Tuning a minibinder against a WYL domain-containing protein

The target is a WYL domain-containing protein from Enterobacteriaceae, possibly a single domain of it. Its sequence: MHDYLDTEDDAWFSLTKMEVTVEVLPAIARYFERRNIFPQQKIIEKAKDGTLTLTTKVAHREQLFSTLRFWLPNVRIISPTAEAKIFLTQLEQCMHLLTQENNAIADNVSQGNA

The binder is a helical minibinder of 82 residues. Its starting sequence: SELEELLYQEMLAILEEAAETASEEMKKRLEAIKEYGADQIESWVEQGEDQGETPEEIVADYKGFVKAAIENSPQWLEIILN

Here is the predicted structure of the unmutated complex.
């Protein structure tokens, strides 16, 4: 029963949005200039080489992370640093799982917590 | 709408052509592009119309977007999926 009250708190947190700053590399930049691809996208800077810096506001990090994964490697999180670290950690975990068949070879690296 | 359906069919044509020479890993990426691209159609059209684009401009831009998603992909995402 108490878990359902926490669910109501989760709904409240879903209405609270976080602002994330994303870098978009020149290869795909024009599509972000022509359309709002990230939720509440706002382009705040365009570098000389065409690289965009934009902000987006999301209620849940997975709204952002799914789009980032789609456009890799031409996107990355600039801030908050905590979100950049979480995203990188998720990618590293995916890479680790995908290389599990090489665990016998990677025994040298198992000290790093395979 | 007729324009949204046209975007979908143009995307399918592009993806079918790419699939003819695609590895199994790239075929998985093409399915992801199809799903993502389909999700973007309504917003793509609405934003294009709000910006005063002709239907022809909207279609051409969407096709470019689909092609860019294919070209942006996927050798290291293929590694992730393996």
């Amino acid at each position: 029963m108490h878990d359902y009250l926490d669910t109501e708190d989760d709904a409240w947190f879903s209405l609270t949005k976080m602002e994330v700053t994303v870098e978009v590399l020149p290869a795909i930049a024009r599509y972000f200039e022509r359309r709002n691809i990230f939720p509440q996208q706002k382009i705040i800077e365009k570098a000389k080489d065409g690289t965009l810096t934009l902000t987006t506001k999301v209620a849940h990090r997975e709204q952002l992370f799914s789009t980032l994964r789609f456009w890799l490697p031409n996107v990355r999180i600039i801030s908050p640093t905590a979100e950049a670290k979480i995203f990188l950690t998720q990618l590293e975990q995916c890479m680790h799982l995908l290389t599990q068949e090489n665990n016998a070879i990677a025994d040298n690296v198992s000290q790093g917590n395979a | 709408s007729e324009l949204e359906e046209l975007l979908y069919q143009e995307m399918l044509a592009i993806l079918e052509e790419a699939a003819e020479t695609a590895s199994e890993e790239m075929k998985k990426r093409l399915e992801a592009i199809k799903e993502y691209g389909a999700d973007q159609i309504e917003s793509w059209v609405e934003q294009g119309e709000d910006q005063g684009e002709t239907p022809e401009e909207i279609v051409a831009d969407y096709k470019g977007f689909v092609k860019a998603a294919i070209e942006n992909s996927p050798q290291w995402l293929e590694i992730i999926l393996n």

The site combines an aromatic, hydrophobic patch, including target Y31, F70, W71 and L72, with a basic edge around target R34 and R35. All structures and outcomes here come from prediction, and none from experiment. Each step makes substitutions in the incumbent, the best binder so far.

What does A69L do to a helix 3 alanine resting against target F70 and W71?

Result: Predicted binding is about unchanged, and the starting design stays. Leucine meets the same rings, while binder A32 replaces binder R29 against target F70, so the changes may cancel out.

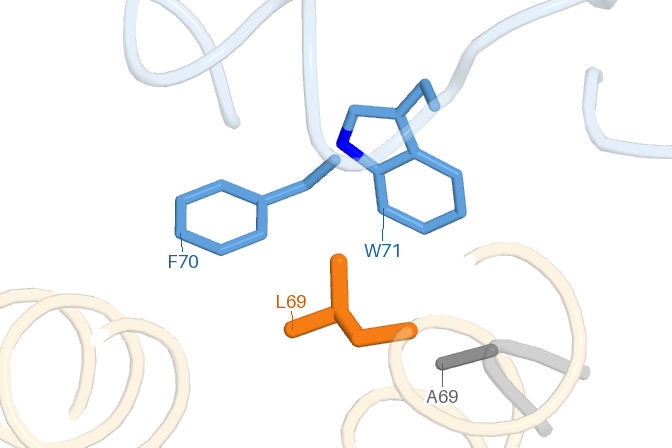
A69L beside target F70 and W71, with the old side chain gray, the new one orange and target residues blue. Dashes in these pictures mark polar contacts in a single prediction; the text counts only contacts that most of the models share.

What about Q40M/A68M? Binder Q40, in helix 2, has no steady partner, while A68, in helix 3, touches target Y31.

Result: A predicted gain makes this the incumbent. M68 reaches target W71 as well as Y31, and M40 grazes target I37. Flexible methionine at 68 plausibly fills space between the rings, though neither substitution is tested alone.

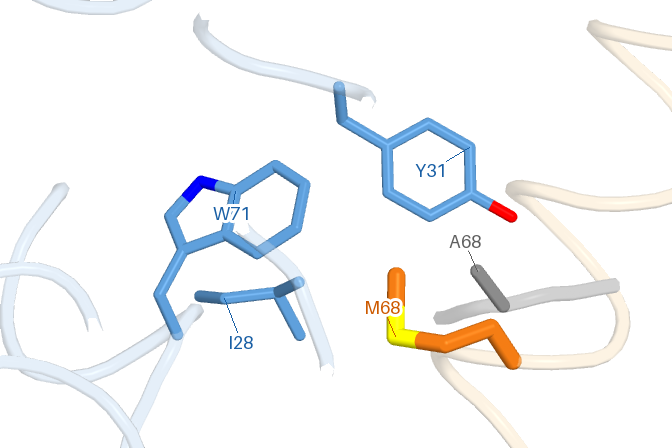
A68M with target I28, Y31 and W71.

How does M40L/F65H fare, where M40 grazes target I37 and helix 3's F65 sits among target Y31, F70 and W71?

Result: Predicted affinity falls sharply, and the pair is dropped. The binder cannot be placed reliably. Polar histidine may suit the aromatic cluster poorly, but the leucine could also contribute.

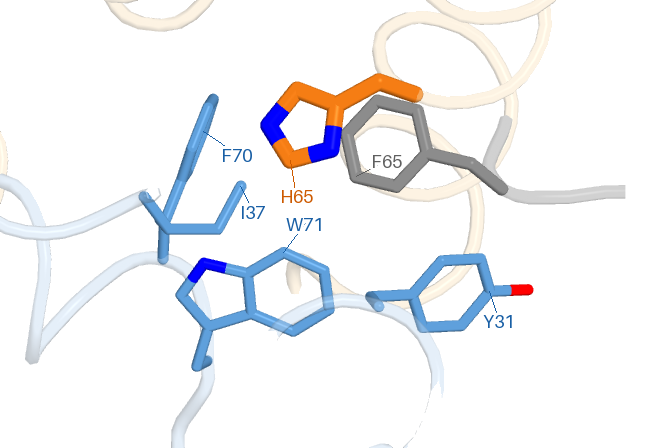
F65H with target Y31, I37, F70 and W71.

What follows from A60E/W76L in helix 3? Binder A60 has no lasting contact, and W76 lies against target L72.

Result: The variant underperforms in silico and is set aside. L76 still meets target L72, E60 finds no partner, and binder M40 settles against target I37. Leucine may bury less surface than tryptophan, but the contacts leave the cause open.

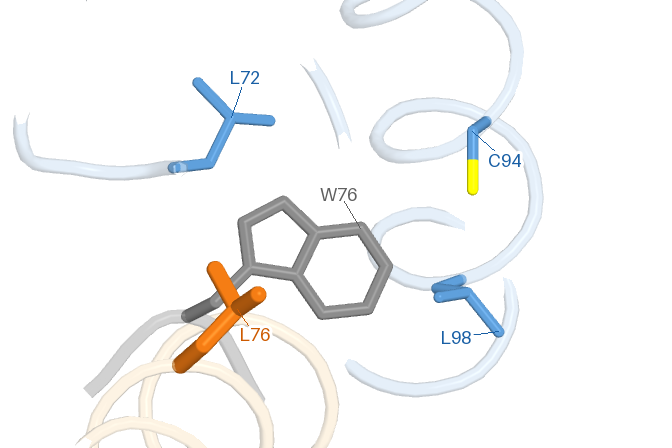
W76L with target L72, C94 and L98.

What happens with Q47S? This helix 2 glutamine lies along target R35 and N36 and hydrogen bonds to the latter's backbone.

Result: Predicted binding is weaker, so glutamine stays. Serine keeps contact with target R35 but loses N36, probably because it is too short to reach that backbone.

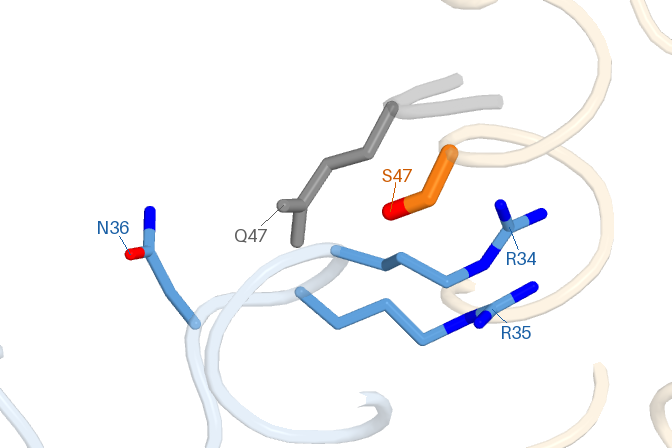
Q47S with target R34, R35 and N36.

And G48S/D61Q? Binder G48, in helix 2, skims target R35, while D61, in helix 3, forms salt bridges with target R30 and R34.

Result: This step is a predicted loss, and the incumbent holds. S48 hydrogen bonds to target R35, and Q61 to target R34 and R35. These neutral bonds may not repay the lost salt bridges, although the serine's share is unknown.

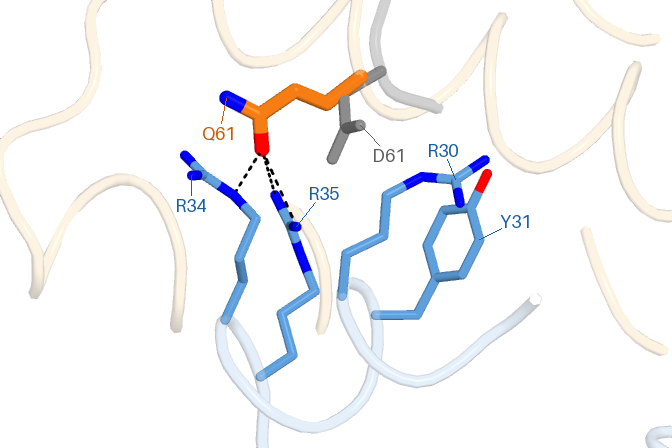
D61Q with target R30, Y31, R34 and R35.

What comes of Q51T/M68I, where helix 2's Q51 hydrogen bonds to the backbone of target R34, and M68 spans target Y31 and W71?

Result: Predicted affinity falls, and neither is kept. T51 has no steady contact, and I68 retains only target Y31. Both shorter, branched side chains seem to lack the reach.

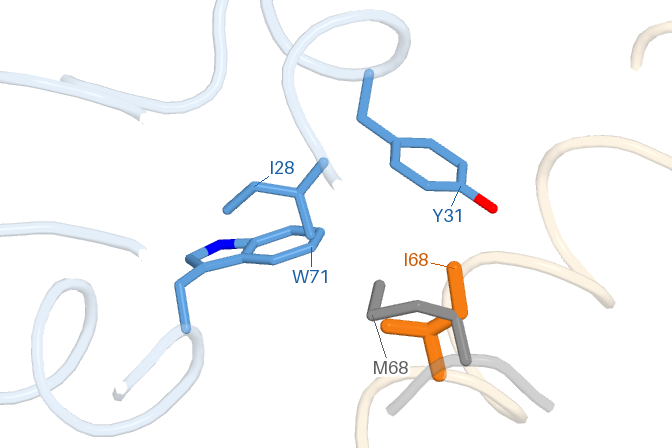
M68I with target I28, Y31 and W71.

How does L6K/A32D compare? Binder L6, in helix 1, has no steady target contact, and A32, in helix 2, brushes target F70.

Result: It outperforms in silico and becomes the incumbent. K6 gains no partner and D32 still only brushes target F70, so the contacts do not explain the gain.

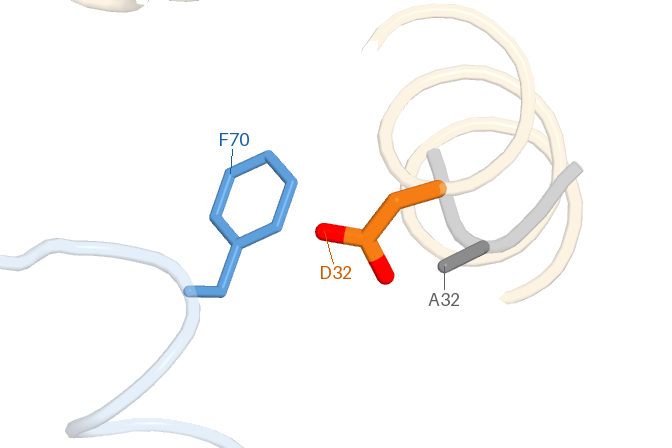
A32D beside target F70.

What does Y36N/A69L bring? Binder Y36, in helix 2, contacts target T67, F70 and W71 and hydrogen bonds to W71. Binder A69 now only skims target F70.

Result: A large predicted loss rules the pair out. No dependable binding arrangement emerges. Removing the well-connected tyrosine is a likely cause, though leucine may add to it.

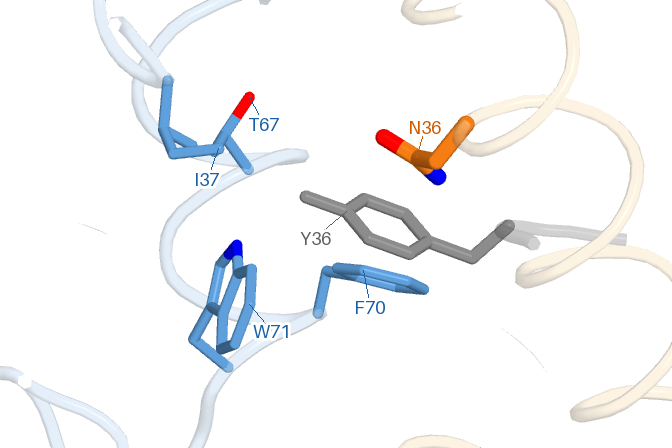
Y36N with target I37, T67, F70 and W71.

What about D61F, which replaces an aspartate lying against target R34 and salt-bridged to it?

Result: Predicted affinity rises, and F61 joins the incumbent. Its ring contacts target R30, Y31, R34 and R35. Arginines offer flat guanidinium groups and long hydrocarbon stems, so broad packing here apparently outweighs the charge pairing.

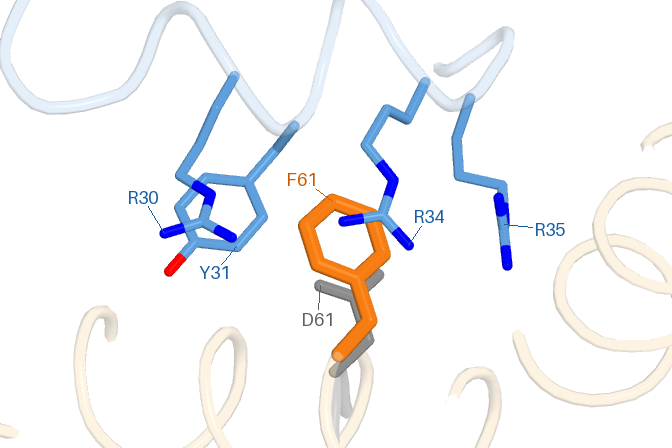
D61F with target R30, Y31, R34 and R35.

How does D39S/A69L do, given that helix 2's D39 has no stable partner and A69 lightly touches target F70?

Result: Predicted binding is weaker, leaving the incumbent in place. S39 stays unpaired and L69 meets target F70 and W71, but binder Y36 loses its packing with target W71, and binder F65 with target F70. Leucine, tolerated in the starting design, may crowd an interface that now includes binder M68.

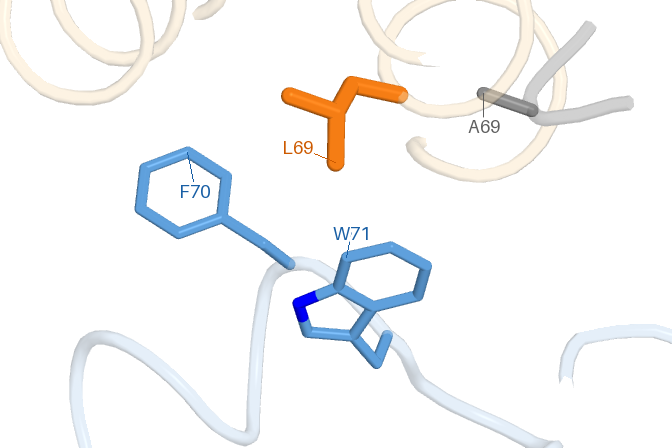
A69L with target F70 and W71.

And E4K/A69L, pairing that alanine near target F70 with a helix 1 glutamate that lacks steady contacts?

Result: The variant underperforms badly in silico and is discarded. L69 again meets both target rings, with the same losses at binder Y36 and F65, and binder Q75 also leaves target P73. Crowding is again plausible. K4 has no steady contact, though its reversed charge could matter.

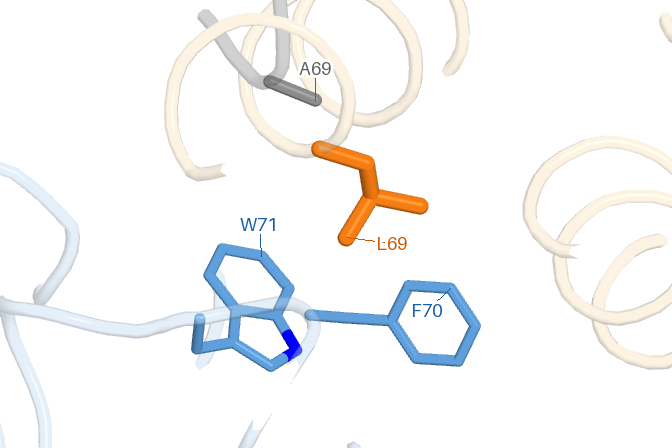
A69L next to target F70 and W71.

What is the effect of D32I/Y36R, where D32 grazes target F70 and Y36 engages target T67, F70 and W71?

Result: Predicted affinity falls, and the incumbent stands. I32 rests against target F70. R36 touches target F70 and hydrogen bonds to target S66, but gives up T67 and W71, suggesting that arginine cannot reproduce the tyrosine's fit.

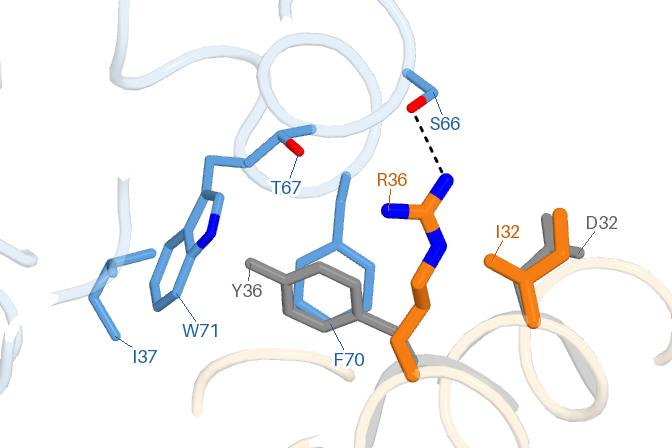
D32I/Y36R with target I37, S66, T67, F70 and W71.

What about Y36S/W76F, which changes that same tyrosine and the tryptophan against target L72?

Result: The predicted loss is large, and both are rejected. S36 keeps only target F70, which binder I33 no longer contacts. F76 retains target L72, and binder I80 picks up target L98. The missing tyrosine ring looks the likelier cause, though it is not isolated.

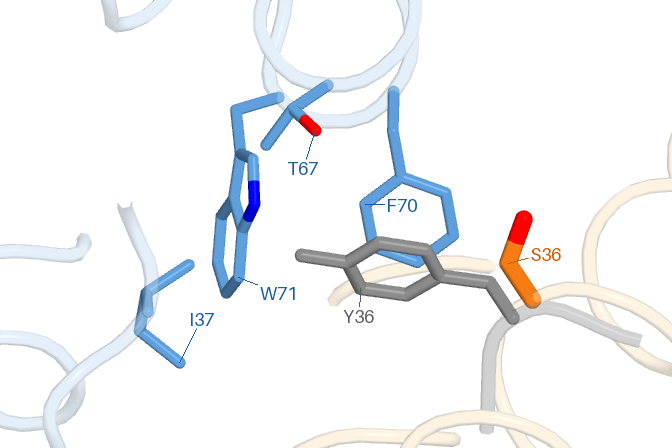
Y36S with target I37, T67, F70 and W71.

How does I58G/F61Y fare in helix 3? Binder I58 just reaches target R35, while F61 contacts target R30, Y31, R34 and R35.

Result: Predicted binding is much weaker, so nothing carries forward. G58 has no steady contact, and Y61 keeps only target Y31 and R34. Glycine may loosen the helix, or the added hydroxyl may shift the ring.

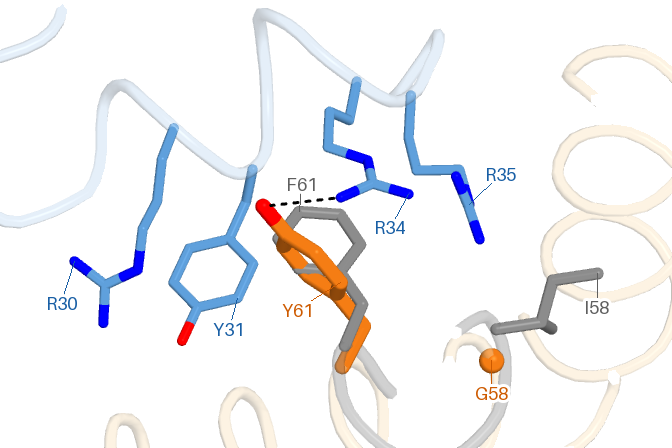
I58G/F61Y with target R30, Y31, R34 and R35.

What does I33Y/W44K do in helix 2? Binder I33 touches target F70, and W44 lies against target R35, also hydrogen bonding to it through the binder's backbone.

Result: Predicted affinity falls steeply, and the incumbent remains. The placement is too uncertain to read contacts from. Lysine may be repelled by target R35, and tyrosine may be too bulky at 33.

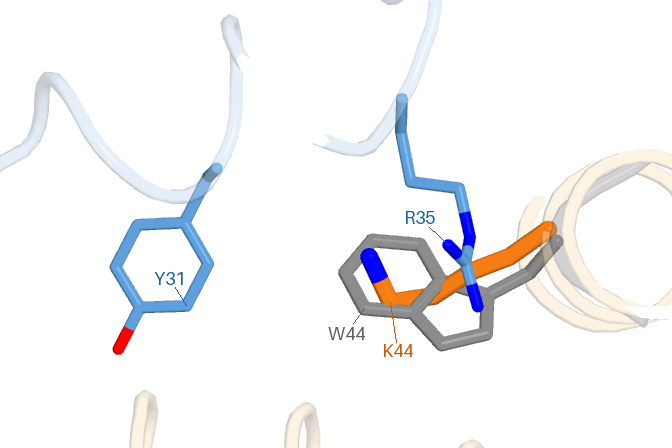
W44K, overlaid on the incumbent's pose, with target Y31 and R35.

What if F61D/M68A restores the starting residues at these positions? Binder F61 sits among the target arginines and Y31, while M68 now contacts target I28, Y31 and W71.

Result: The reversal underperforms by a wide margin in silico and is dropped. D61 forms salt bridges with target R30 and R34, A68 keeps only target Y31, and binder N72 hydrogen bonds to target N74 and the W71 backbone. These polar links apparently cannot replace the lost packing.

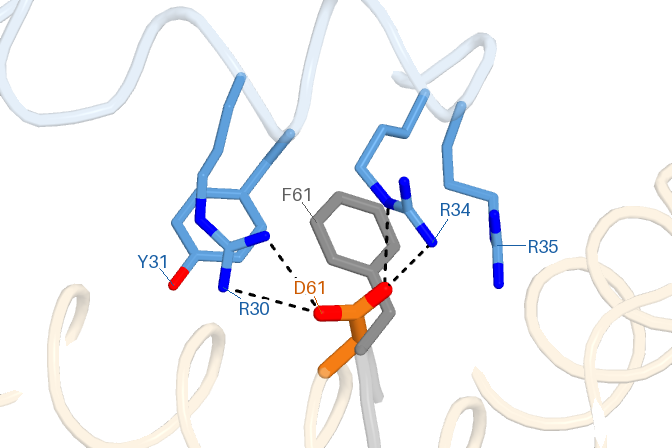
F61D with target R30, Y31, R34 and R35.

How does Q47H/E57Q compare? Binder Q47 contacts target R35 and bonds to the N36 backbone, and E57, in helix 3, skims target R34.

Result: There is a large predicted loss, and the pair is not adopted. The binder's position is left unresolved. Histidine may miss glutamine's hydrogen bond geometry, and removing a negative charge near the arginines could also hurt.

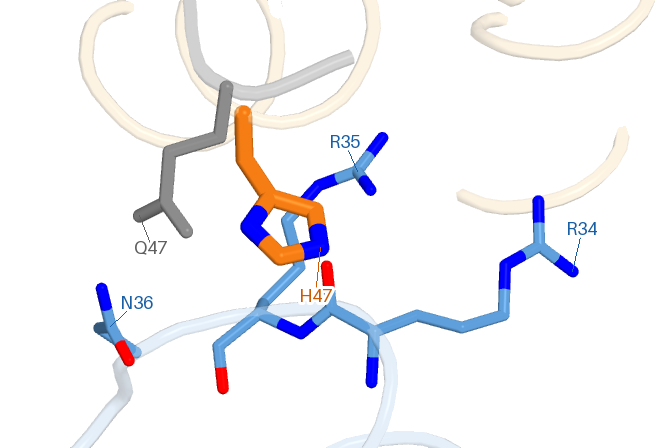
Q47H, overlaid on the incumbent's pose, with target R34, R35 and N36.

The best design overall carries L6K/A32D/Q40M/D61F/A68M, with a confidently modelled interface and far stronger predicted binding than the start. Its sequence: SELEEKLYQEMLAILEEAAETASEEMKKRLEDIKEYGADMIESWVEQGEDQGETPEEIVAFYKGFVKMAIENSPQWLEIILN

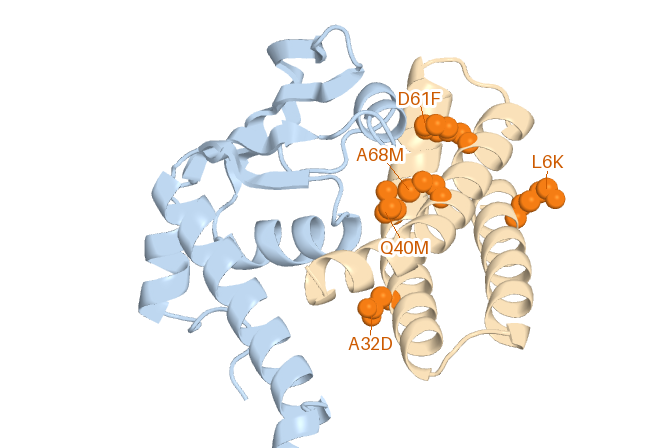
The final complex, target pale blue and binder pale orange, with side chains that differ from the start as orange spheres.

At the target's aromatic patch, the predictions favor large, mostly nonpolar binder side chains: tyrosine at 36, phenylalanine at 65 and methionine at 68, flanked by I33 and W76. At the basic edge, they favor binder phenylalanine at 61 over aspartate, tryptophan at 44, and glutamines at 47 and 51 long enough to reach the target backbone. Single substitutions support the choices at 47 and 61, while the rest lean on paired changes and modelled contacts.

The predictions argue against shortening these side chains, replacing the binder's aromatic residues with polar or positive ones, putting glycine at 58, and adding leucine at 69 once its surroundings are filled.